The target is a bacterial CRM domain-containing protein: MKNKLSNIKKKALRKKAYSLKPIVMIGQKGLTETVIAEIDSALNIHELIKIRIRGSDKDERIKQCSQIEQQLNADIVHQIGFITVLYRPAPS

The starting binder is a nanobody, numbered sequentially along its chain: EVQLVESGGGLVQPGGSLRLSCAASGFTFSRYIMSWVRQAPGKGLEWIGRITGSGYIIYNPSLKSLVTISRDNSKNTLYLQMNSLRAEDTATYYCAREKLFNPSFDYWGQGTTVTVSS

Here is the predicted structure of the unmutated complex.
């Protein structure tokens, strides 16, 4: 069970993420062990990242984001179209 | 074939320390999230914590002060350091590999037994 981000913190993170470029792409194969490993590594390095989820199905993108959130203990800060902003700070 | 083999268990006095190891083979270890789980005699399974391929760790809050999880991806090995051991830490300790899209485990080791007794 993970702690929820406050609305104030989410707003601040969304502003910080605005100028970020996507650094991980989820392609036609969806979430694979390789993609999960890439997102995990990126979150460890940067804590706040932007990813691009390729897909023609909104429901599938929502499902993939939920799986990332659950599997990697990350928070979804913002999601618009094919772009998702993820946050996972270093453990204290 | 996926294999997980725990080692390092044994008899230890209260207040003592042990480091358990889990040797992994048959899969790309660095890509998988791994957990430690224990089972005291006559009790259910108790999750200890998990570590991602990149080294991000989440502990069971009740055990956080007692244990340290680490991994060495170059040696395909998962570790559990336990300090200040008490009688209630007597258990069989298992390493387990997480499924990719399900909060469950697809492969388990045989376990290594830790007995804390004077």
């Amino acid at each position: 069970m993970k702690n929820k981000l406050s609305n104030i913190k989410k707003k601040a993170l969304r502003k910080k993420a605005y100028s970020l470029k996507p650094i991980v792409m989820i392609g036609q194969k969806g979430l694979t062990e390789t993609v999960i490993a890439e997102i995990d590594s990126a979150l460890n390095i940067h804590e706040l990242i932007k990813i691009r989820i390729r897909g023609s199905d909104k429901d599938e993108r929502i499902k993939q984001c939920s799986q990332i959130e659950q599997q990697l203990n990350a928070d979804i800060v913002h999601q618009i179209g094919f772009i998702t902003v993820l946050y996972r700070p270093a453990p204290s | 074939e996926v294999q997980l083999v725990e080692s390092g268990g044994g008899l230890v006095q209260p207040g003592g320390s042990l480091r358990l190891s889990c040797a992994a083979s048959g899969f790309t270890f660095s890509r998988y999230i791994m957990s430690w789980v224990r089972q005291a005699p006559g009790k259910g399974l108790e999750w200890i914590g998990r570590i991602t391929g990149s080294g991000y760790i989440i502990y069971n809050p009740s055990l956080k002060s007692l244990v340290t999880i680490s991994r060495d991806n170059s040696k395909n090995t998962l570790y559990l350091q336990m300090n200040s051991l008490r009688a209630e830490d007597t258990a069989t300790y298992y390493c387990a590999r997480e499924k990719l899209f399900n909060p469950s485990f697809d492969y388990w080791g045989q376990g290594t037994t830790v007995t804390v007794s004077s």

All structures here are predicted, and the binding outcomes are computed from them rather than measured.

## Mutant 1: positions 54, 98 and 101

The binder takes Ser54 to Asn, Glu98 to Arg and Phe101 to Pro. Ser54 hydrogen-bonds to target Asp40 and Asn44, Glu98 and the Phe101 backbone bond to target Gln71, and Phe101 rests on target Leu31.

With these substitutions, the complex is predicted to be far less stable. No reliable binding geometry emerges. Proline cannot donate a backbone hydrogen bond, but any of the three changes could be responsible. The starting design remains the running best.

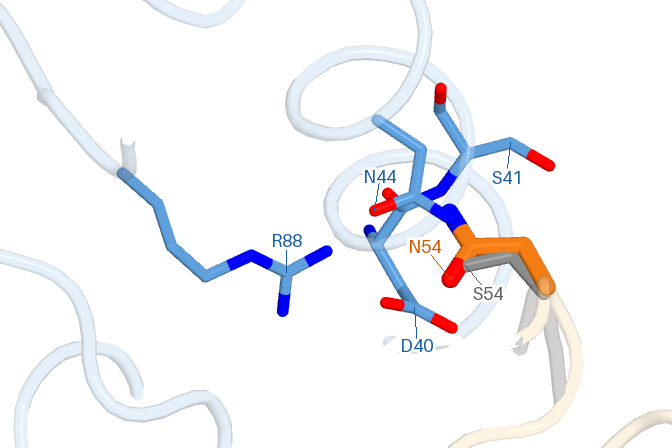
Ser54 to Asn, overlaid on the earlier pose, with the old side chain gray, the new one orange, and target Asp40, Asn44 and Arg88 blue. Dashes in these pictures mark polar contacts in a single prediction; only those that persist from model to model count as bonds in the text.

## Mutant 2: positions 50, 55 and 101

Next come Arg50 to Leu, Gly55 to Ala and Phe101 to His. Arg50 hydrogen-bonds to the target's Asn73 and Gln71 backbone, Gly55 has no steady partner, and Phe101 meets target Leu31 and Gln71.

This mutant is expected to lose much of its affinity and is dropped. Its placement is uncertain, though losing the arginine's bonds is a plausible cost.

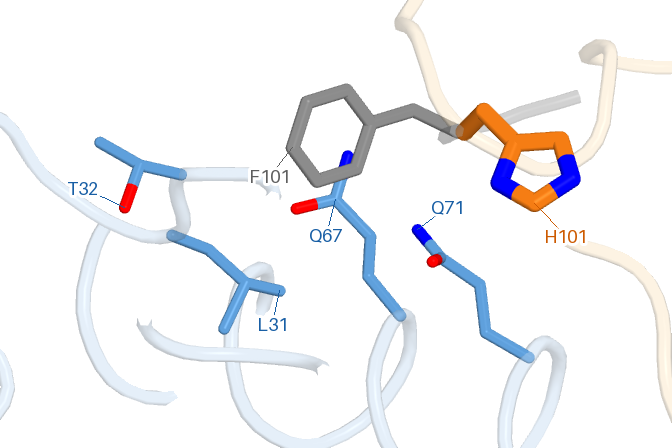
Phe101 to His, beside target Leu31, Thr32, Gln67 and Gln71.

## Mutant 3: position 33

Ile33 to Val shortens a CDR1 side chain lying against target Gln71.

Judged against the running best, it confers essentially no change in predicted binding and is not kept. Valine only grazes Gln71, while binder Tyr56 gains contact with target Asn73. Isoleucine's extra carbon seems to matter little.

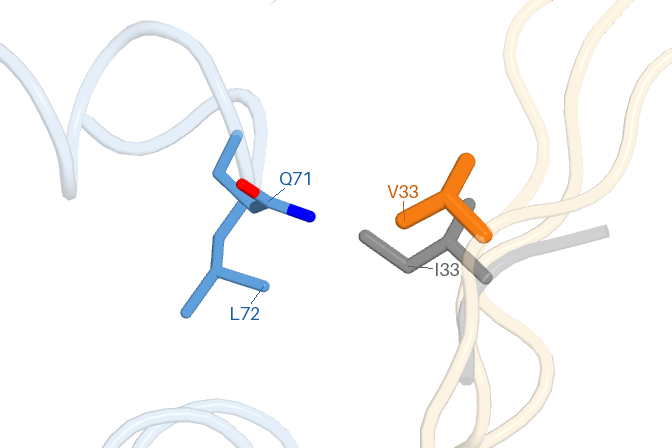
Ile33 to Val, beside target Gln71 and Leu72.

## Mutant 4: positions 31 and 52

Arg31 to Gly is paired with Thr52 to Gln. Arg31 forms a salt bridge with target Glu33, and Thr52 hydrogen-bonds to target Asp40.

Following these substitutions, the modelled complex shows severely impaired binding, and neither is kept. The binder has no dependable placement. Glycine cannot make the salt bridge and glutamine may be too long beside Asp40, but their effects cannot be separated.

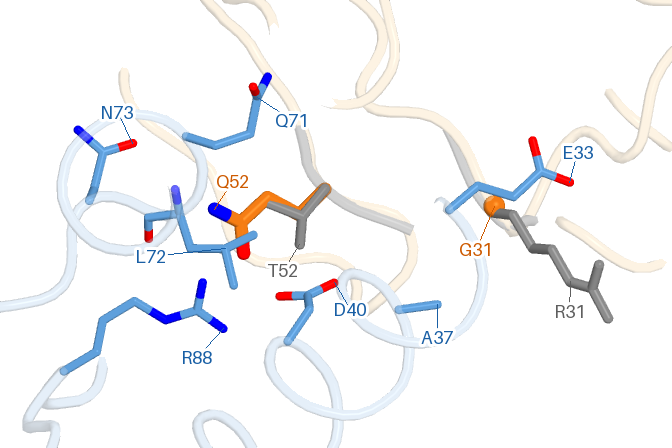
Arg31 to Gly and Thr52 to Gln, overlaid on the earlier pose, with target Glu33, Ala37 and Asp40.

## Mutant 5: positions 32, 55 and 57

This mutant combines Tyr32 to His, Gly55 to Glu and Ile57 to Tyr. Tyr32 hydrogen-bonds to target Glu33, Gly55 makes no lasting contact, and Ile57 just brushes target Pro91.

Due to these changes, the predicted interaction is greatly reinforced, and the mutant becomes the running best. His32 both bonds to and presses against Glu33. Tyr57 lies against Pro91, a pairing that generally suits aromatic rings, while Glu55 finds no steady partner.

Elsewhere, binder Arg31 gains contact with target Ala37, binder Ser54 trades its backbone bond to target Asn44 for a bond to target Arg88, and binder Leu100 leaves Glu33. Closer packing may explain the gain, but this mutant cannot apportion the credit.

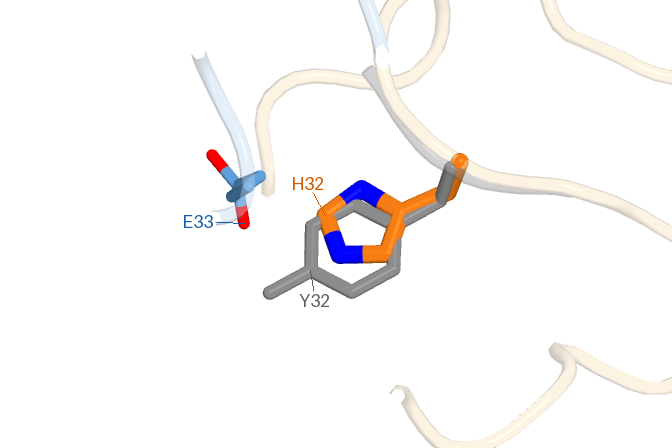
Tyr32 to His, beside target Glu33.

## Mutant 6: positions 50 and 54

Arg50 to Lys accompanies Ser54 to Phe. Arg50 bonds to target Gln71 and Asn73, and Ser54 to target Asp40 and Arg88.

Assuming the binder acquires both, the complex is expected to be far less stable, so the running best stands. No clear binding mode appears. Lysine may not reproduce arginine's bonding geometry, and phenylalanine puts bulk where a small hydroxyl sits.

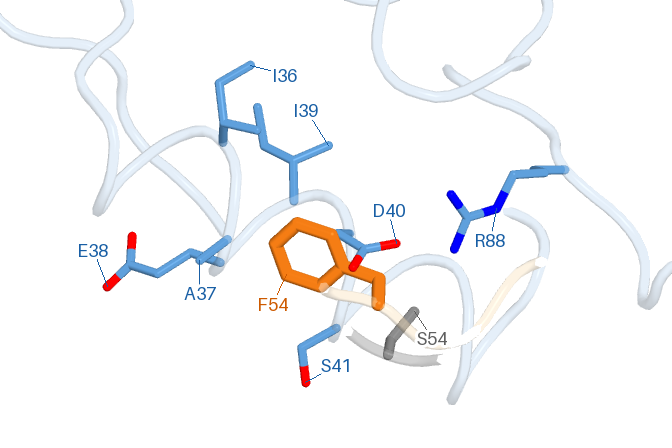
Ser54 to Phe, overlaid on the earlier pose, with target Asp40, Ser41 and Arg88.

## Mutant 7: position 32

His32 to Tyr restores the starting residue where histidine touches and hydrogen-bonds to target Glu33.

The mutant is predicted to lose affinity, so His32 stays. Tyrosine scarcely reaches Glu33. Among other shifts, binder Arg31 loses target Ala37, binder Ser54 loses its bond to target Arg88, and binder Leu100 swaps target Ile36 for Glu33. This reversal suggests that histidine contributes to mutant 5's gain, perhaps because its smaller ring fits better.

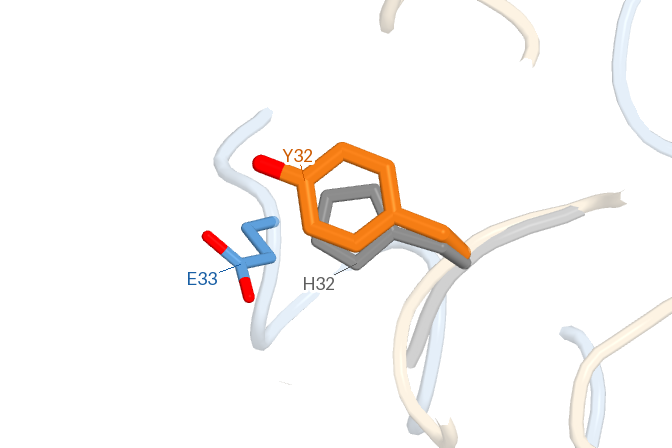
His32 to Tyr, beside target Glu33.

## Mutant 8: position 50

Arg50 to Leu now appears alone, replacing the hydrogen-bond partner of the target's Asn73 and Gln71 backbone.

Judged against the running best, it confers sharply diminished computed binding and is discarded. The binder cannot be placed with confidence. Leucine's side chain makes no hydrogen bonds, so those links probably anchor the interface. This substitution could by itself account for mutant 2.

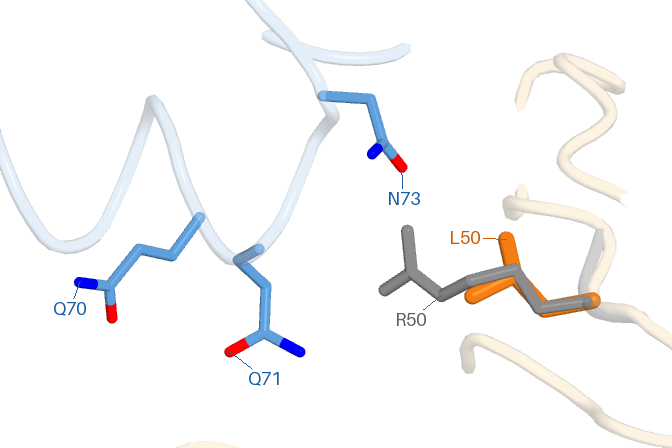
Arg50 to Leu, overlaid on the earlier pose, with target Gln70, Gln71 and Asn73.

## Mutant 9: position 56

Tyr56 to His alters a CDR2 ring nestled against target Asn73, Arg88 and Pro91.

Following this substitution, the complex shows greatly impaired predicted binding, and Tyr56 stays. Histidine still touches Arg88 and Pro91 and adds a hydrogen bond to Arg88, but loses Asn73. The larger ring's coverage appears to be worth more than the new bond.

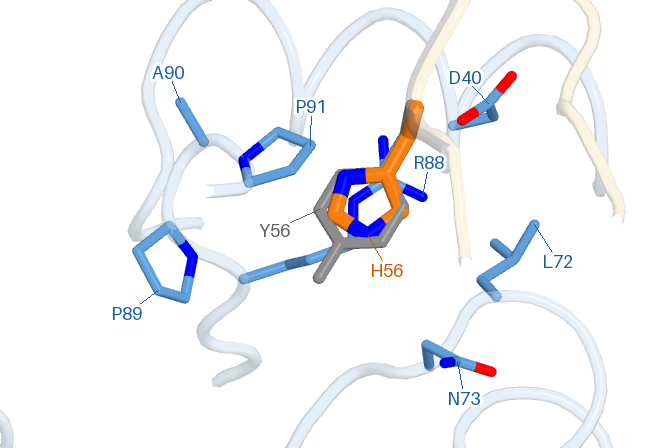
Tyr56 to His, among target Asn73, Arg88 and Pro91.

## Mutant 10: position 31

Arg31 to His replaces a residue that lies against target Glu33 and Ala37 and forms a salt bridge with the former.

Due to this substitution, the modelled interaction is reinforced, giving a new running best. His31 keeps the packing and hydrogen-bonds to Glu33. Binder His32 gives up its own bond to Glu33, while binder Leu100 regains contact with it. A compact polar ring may suit this stretch of helix better than a long, flexible cation.

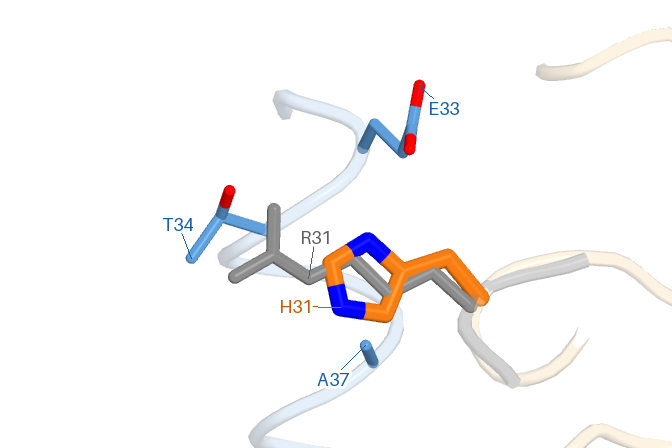
Arg31 to His, beside target Glu33, Thr34 and Ala37.

## Mutant 11: positions 101 and 102

In CDR3, Phe101 to Leu comes with Asn102 to Ser. Phe101 contacts target Leu31, Thr32, Ile36 and Gln67, and its backbone bonds to target Gln71, which Asn102 only skims.

Assuming the binder acquires both, the complex is predicted to be more stable, and the pair is carried forward. Leu101 retains these contacts except for Thr32, and Ser102 remains at the fringe of Gln71. Leucine may fit this largely nonpolar patch more comfortably, although serine could also contribute.

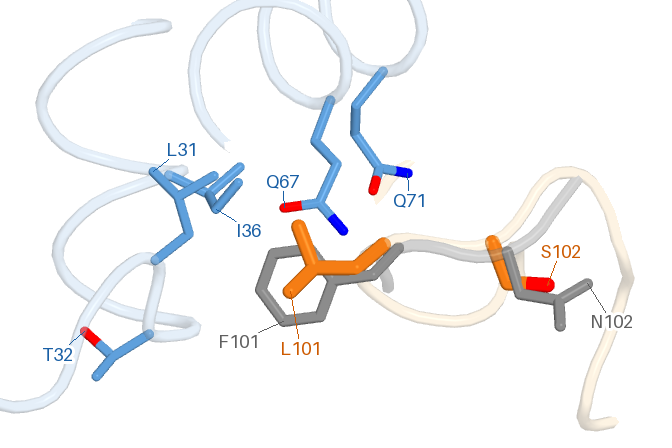
Phe101 to Leu and Asn102 to Ser, with target Leu31, Ile36, Gln67 and Gln71.

## Mutant 12: positions 33, 53 and 101

The substitutions are Ile33 to Arg, Gly53 to Gln and Leu101 to Met. Ile33 leans on target Gln71, the Gly53 backbone bonds to target Asp40, and Leu101 covers target Leu31, Ile36 and Gln67.

This mutant is expected to lose a great deal of affinity and is set aside. Its position on the target is unresolved. Longer side chains may crowd the interface, but no single culprit can be named.

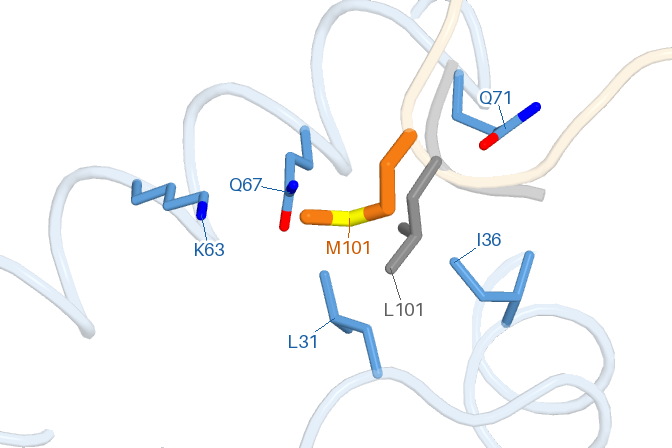
Leu101 to Met, overlaid on the earlier pose, with target Leu31, Ile36 and Gln67.

## Mutant 13: position 56

Tyr56 to Asp puts a negative charge where the ring meets target Asn73, Arg88 and Pro91.

Against the running best, it confers greatly diminished predicted binding and is dropped. No trustworthy arrangement is found. Aspartate could in principle pair with Arg88, but as with histidine, the likely problem is lost packing surface.

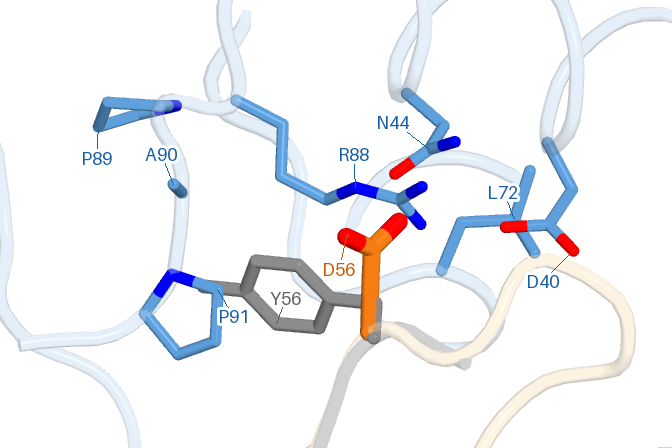
Tyr56 to Asp, overlaid on the earlier pose, with target Asp40, Arg88 and Pro91.

## Mutant 14: positions 50, 57 and 101

Arg50 to Tyr joins Tyr57 to Phe and Leu101 to Phe. Arg50 bonds to target Gln71 and Asn73, Tyr57 rests on target Pro91, and Leu101 occupies the patch around target Leu31.

Following these changes, computed binding is severely impaired, and none is kept. The complex has no well-defined geometry. Losing Arg50 is the leading suspect given mutant 8, since earlier designs accommodate Phe101.

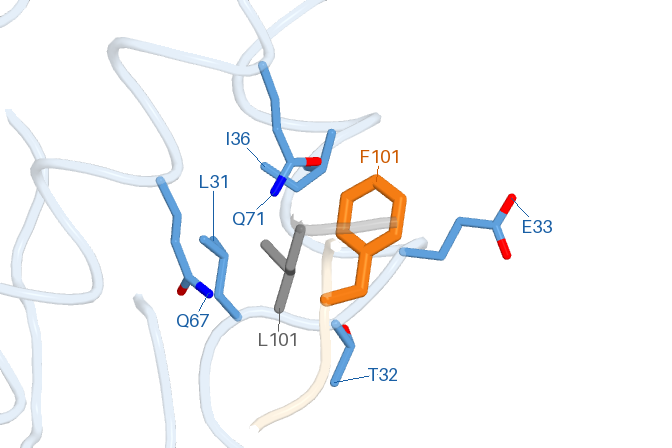
Leu101 to Phe, among target Leu31, Ile36, Gln67 and Gln71.

## Mutant 15: positions 52 and 57

Thr52 to Ala is combined with Tyr57 to Arg. Thr52 touches and hydrogen-bonds to target Asp40, while Tyr57 covers target Pro91.

Due to this pair, the predicted interaction is badly undermined, and the running best stands. Ala52 and Arg57 hardly reach those partners. Binder Ser54 also loses its bond to the Asp40 backbone, although binder His32 regains one to target Glu33. Either the missing hydroxyl or the missing ring could loosen CDR2.

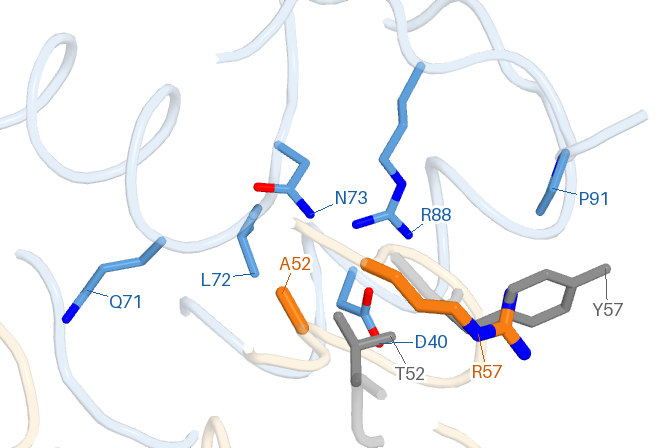
Thr52 to Ala and Tyr57 to Arg, with target Asp40 and Pro91.

## Mutant 16: positions 59, 100 and 101

Here the binder takes Tyr59 to Leu, Leu100 to Thr and Leu101 to Ile. Tyr59 grazes target Met1, and Leu100 contacts target Glu33 and Ile36. Leu101 meets target Leu31, Ile36 and Gln67, with a backbone bond to target Gln71.

With all three, the complex is expected to be far less stable, and they are discarded. Leu59 has no steady contact, Thr100 makes only glancing ones, and Ile101 keeps just Leu31. The backbone bond to Gln71 passes to binder Ser102, and binder Ser54 loses its bond to the target's Asp40 backbone. Threonine and isoleucine both branch near the main chain, which may spoil CDR3 packing.

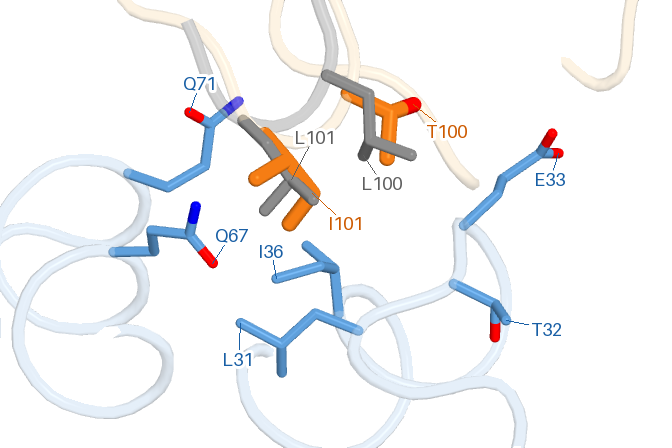
Leu100 to Thr and Leu101 to Ile, with target Leu31, Glu33, Ile36 and Gln71.

## Mutant 17: position 101

Leu101 to Trp enlarges the residue that sits on target Leu31, Ile36 and Gln67 and bonds through its backbone to target Gln71.

The mutant is predicted to lose affinity, so Leu101 stays. Tryptophan keeps Leu31 and Gln67 and adds a hydrogen bond to the Leu31 backbone, but loses Ile36 and the Gln71 bond. It is probably too bulky to settle as leucine does.

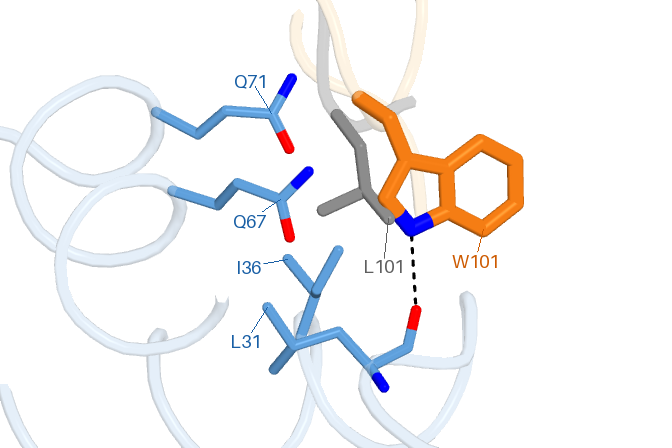
Leu101 to Trp, among target Leu31, Ile36, Gln67 and Gln71.

## Mutant 18: positions 54 and 58

Ser54 to Thr comes with Ile58 to Leu. Ser54 bonds to target Asp40 and Arg88 and touches target Asn44, while Ile58 lies against target Asn73.

Judged against the running best, the pair confers much diminished modelled binding and is not kept. Thr54 still bonds to Asp40 and now touches target Ser41, but loses the bonds to Arg88 and the Asp40 backbone. Binder Gly53 also loses its Asp40 bond, and Leu58 only brushes Asn73. Threonine's extra methyl may disturb this close-fitting loop, though the leucine could share the blame.

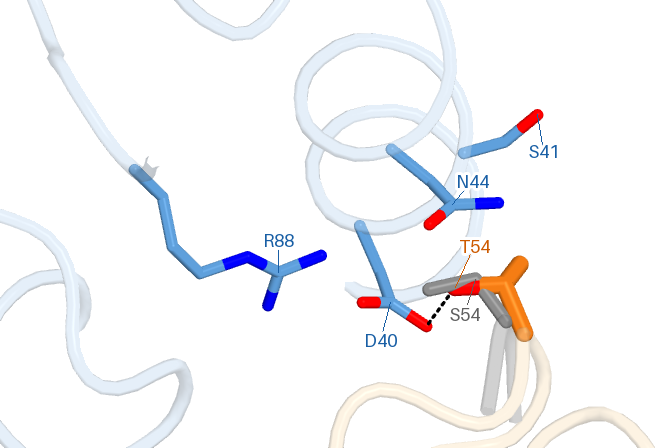
Ser54 to Thr, among target Asp40, Ser41, Asn44 and Arg88.

## What this target wants

The overall best is mutant 11: EVQLVESGGGLVQPGGSLRLSCAASGFTFSHHIMSWVRQAPGKGLEWIGRITGSEYYIYNPSLKSLVTISRDNSKNTLYLQMNSLRAEDTATYYCAREKLLSPSFDYWGQGTTVTVSS

It carries Arg31 to His, Tyr32 to His, Gly55 to Glu, Ile57 to Tyr, Phe101 to Leu and Asn102 to Ser. Its interface is confidently modelled, and its predicted binding is far better than the starting design's.

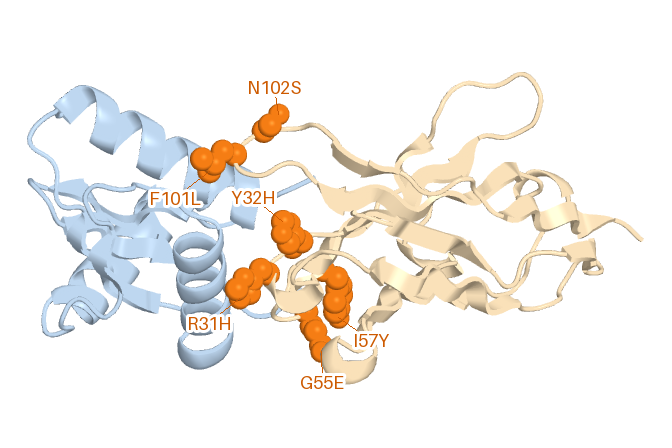
The final complex, with the target pale blue, the binder pale orange and the side chains that differ from the start as orange spheres.

In CDR1, the predictions favor histidines at binder positions 31 and 32, facing target Glu33, and accept either isoleucine or valine at 33. In CDR2, they favor Arg50 for hydrogen bonds to target Gln71 and Asn73, and a broad tyrosine ring at 56 against target Asn73, Arg88 and Pro91.

On the less direct evidence of combined substitutions, they favor the binder's small Thr52, Gly53 and Ser54 around target Asp40, Tyr57 on target Pro91, and Ile58 on target Asn73. In CDR3, they favor leucines at 100 and 101 over the patch around target Ile36.

The changes to avoid, by these predictions, are removing the polar group at binder position 50, shrinking the ring at 56, placing tryptophan at 101 and, probably, adding bulk at 52 to 54.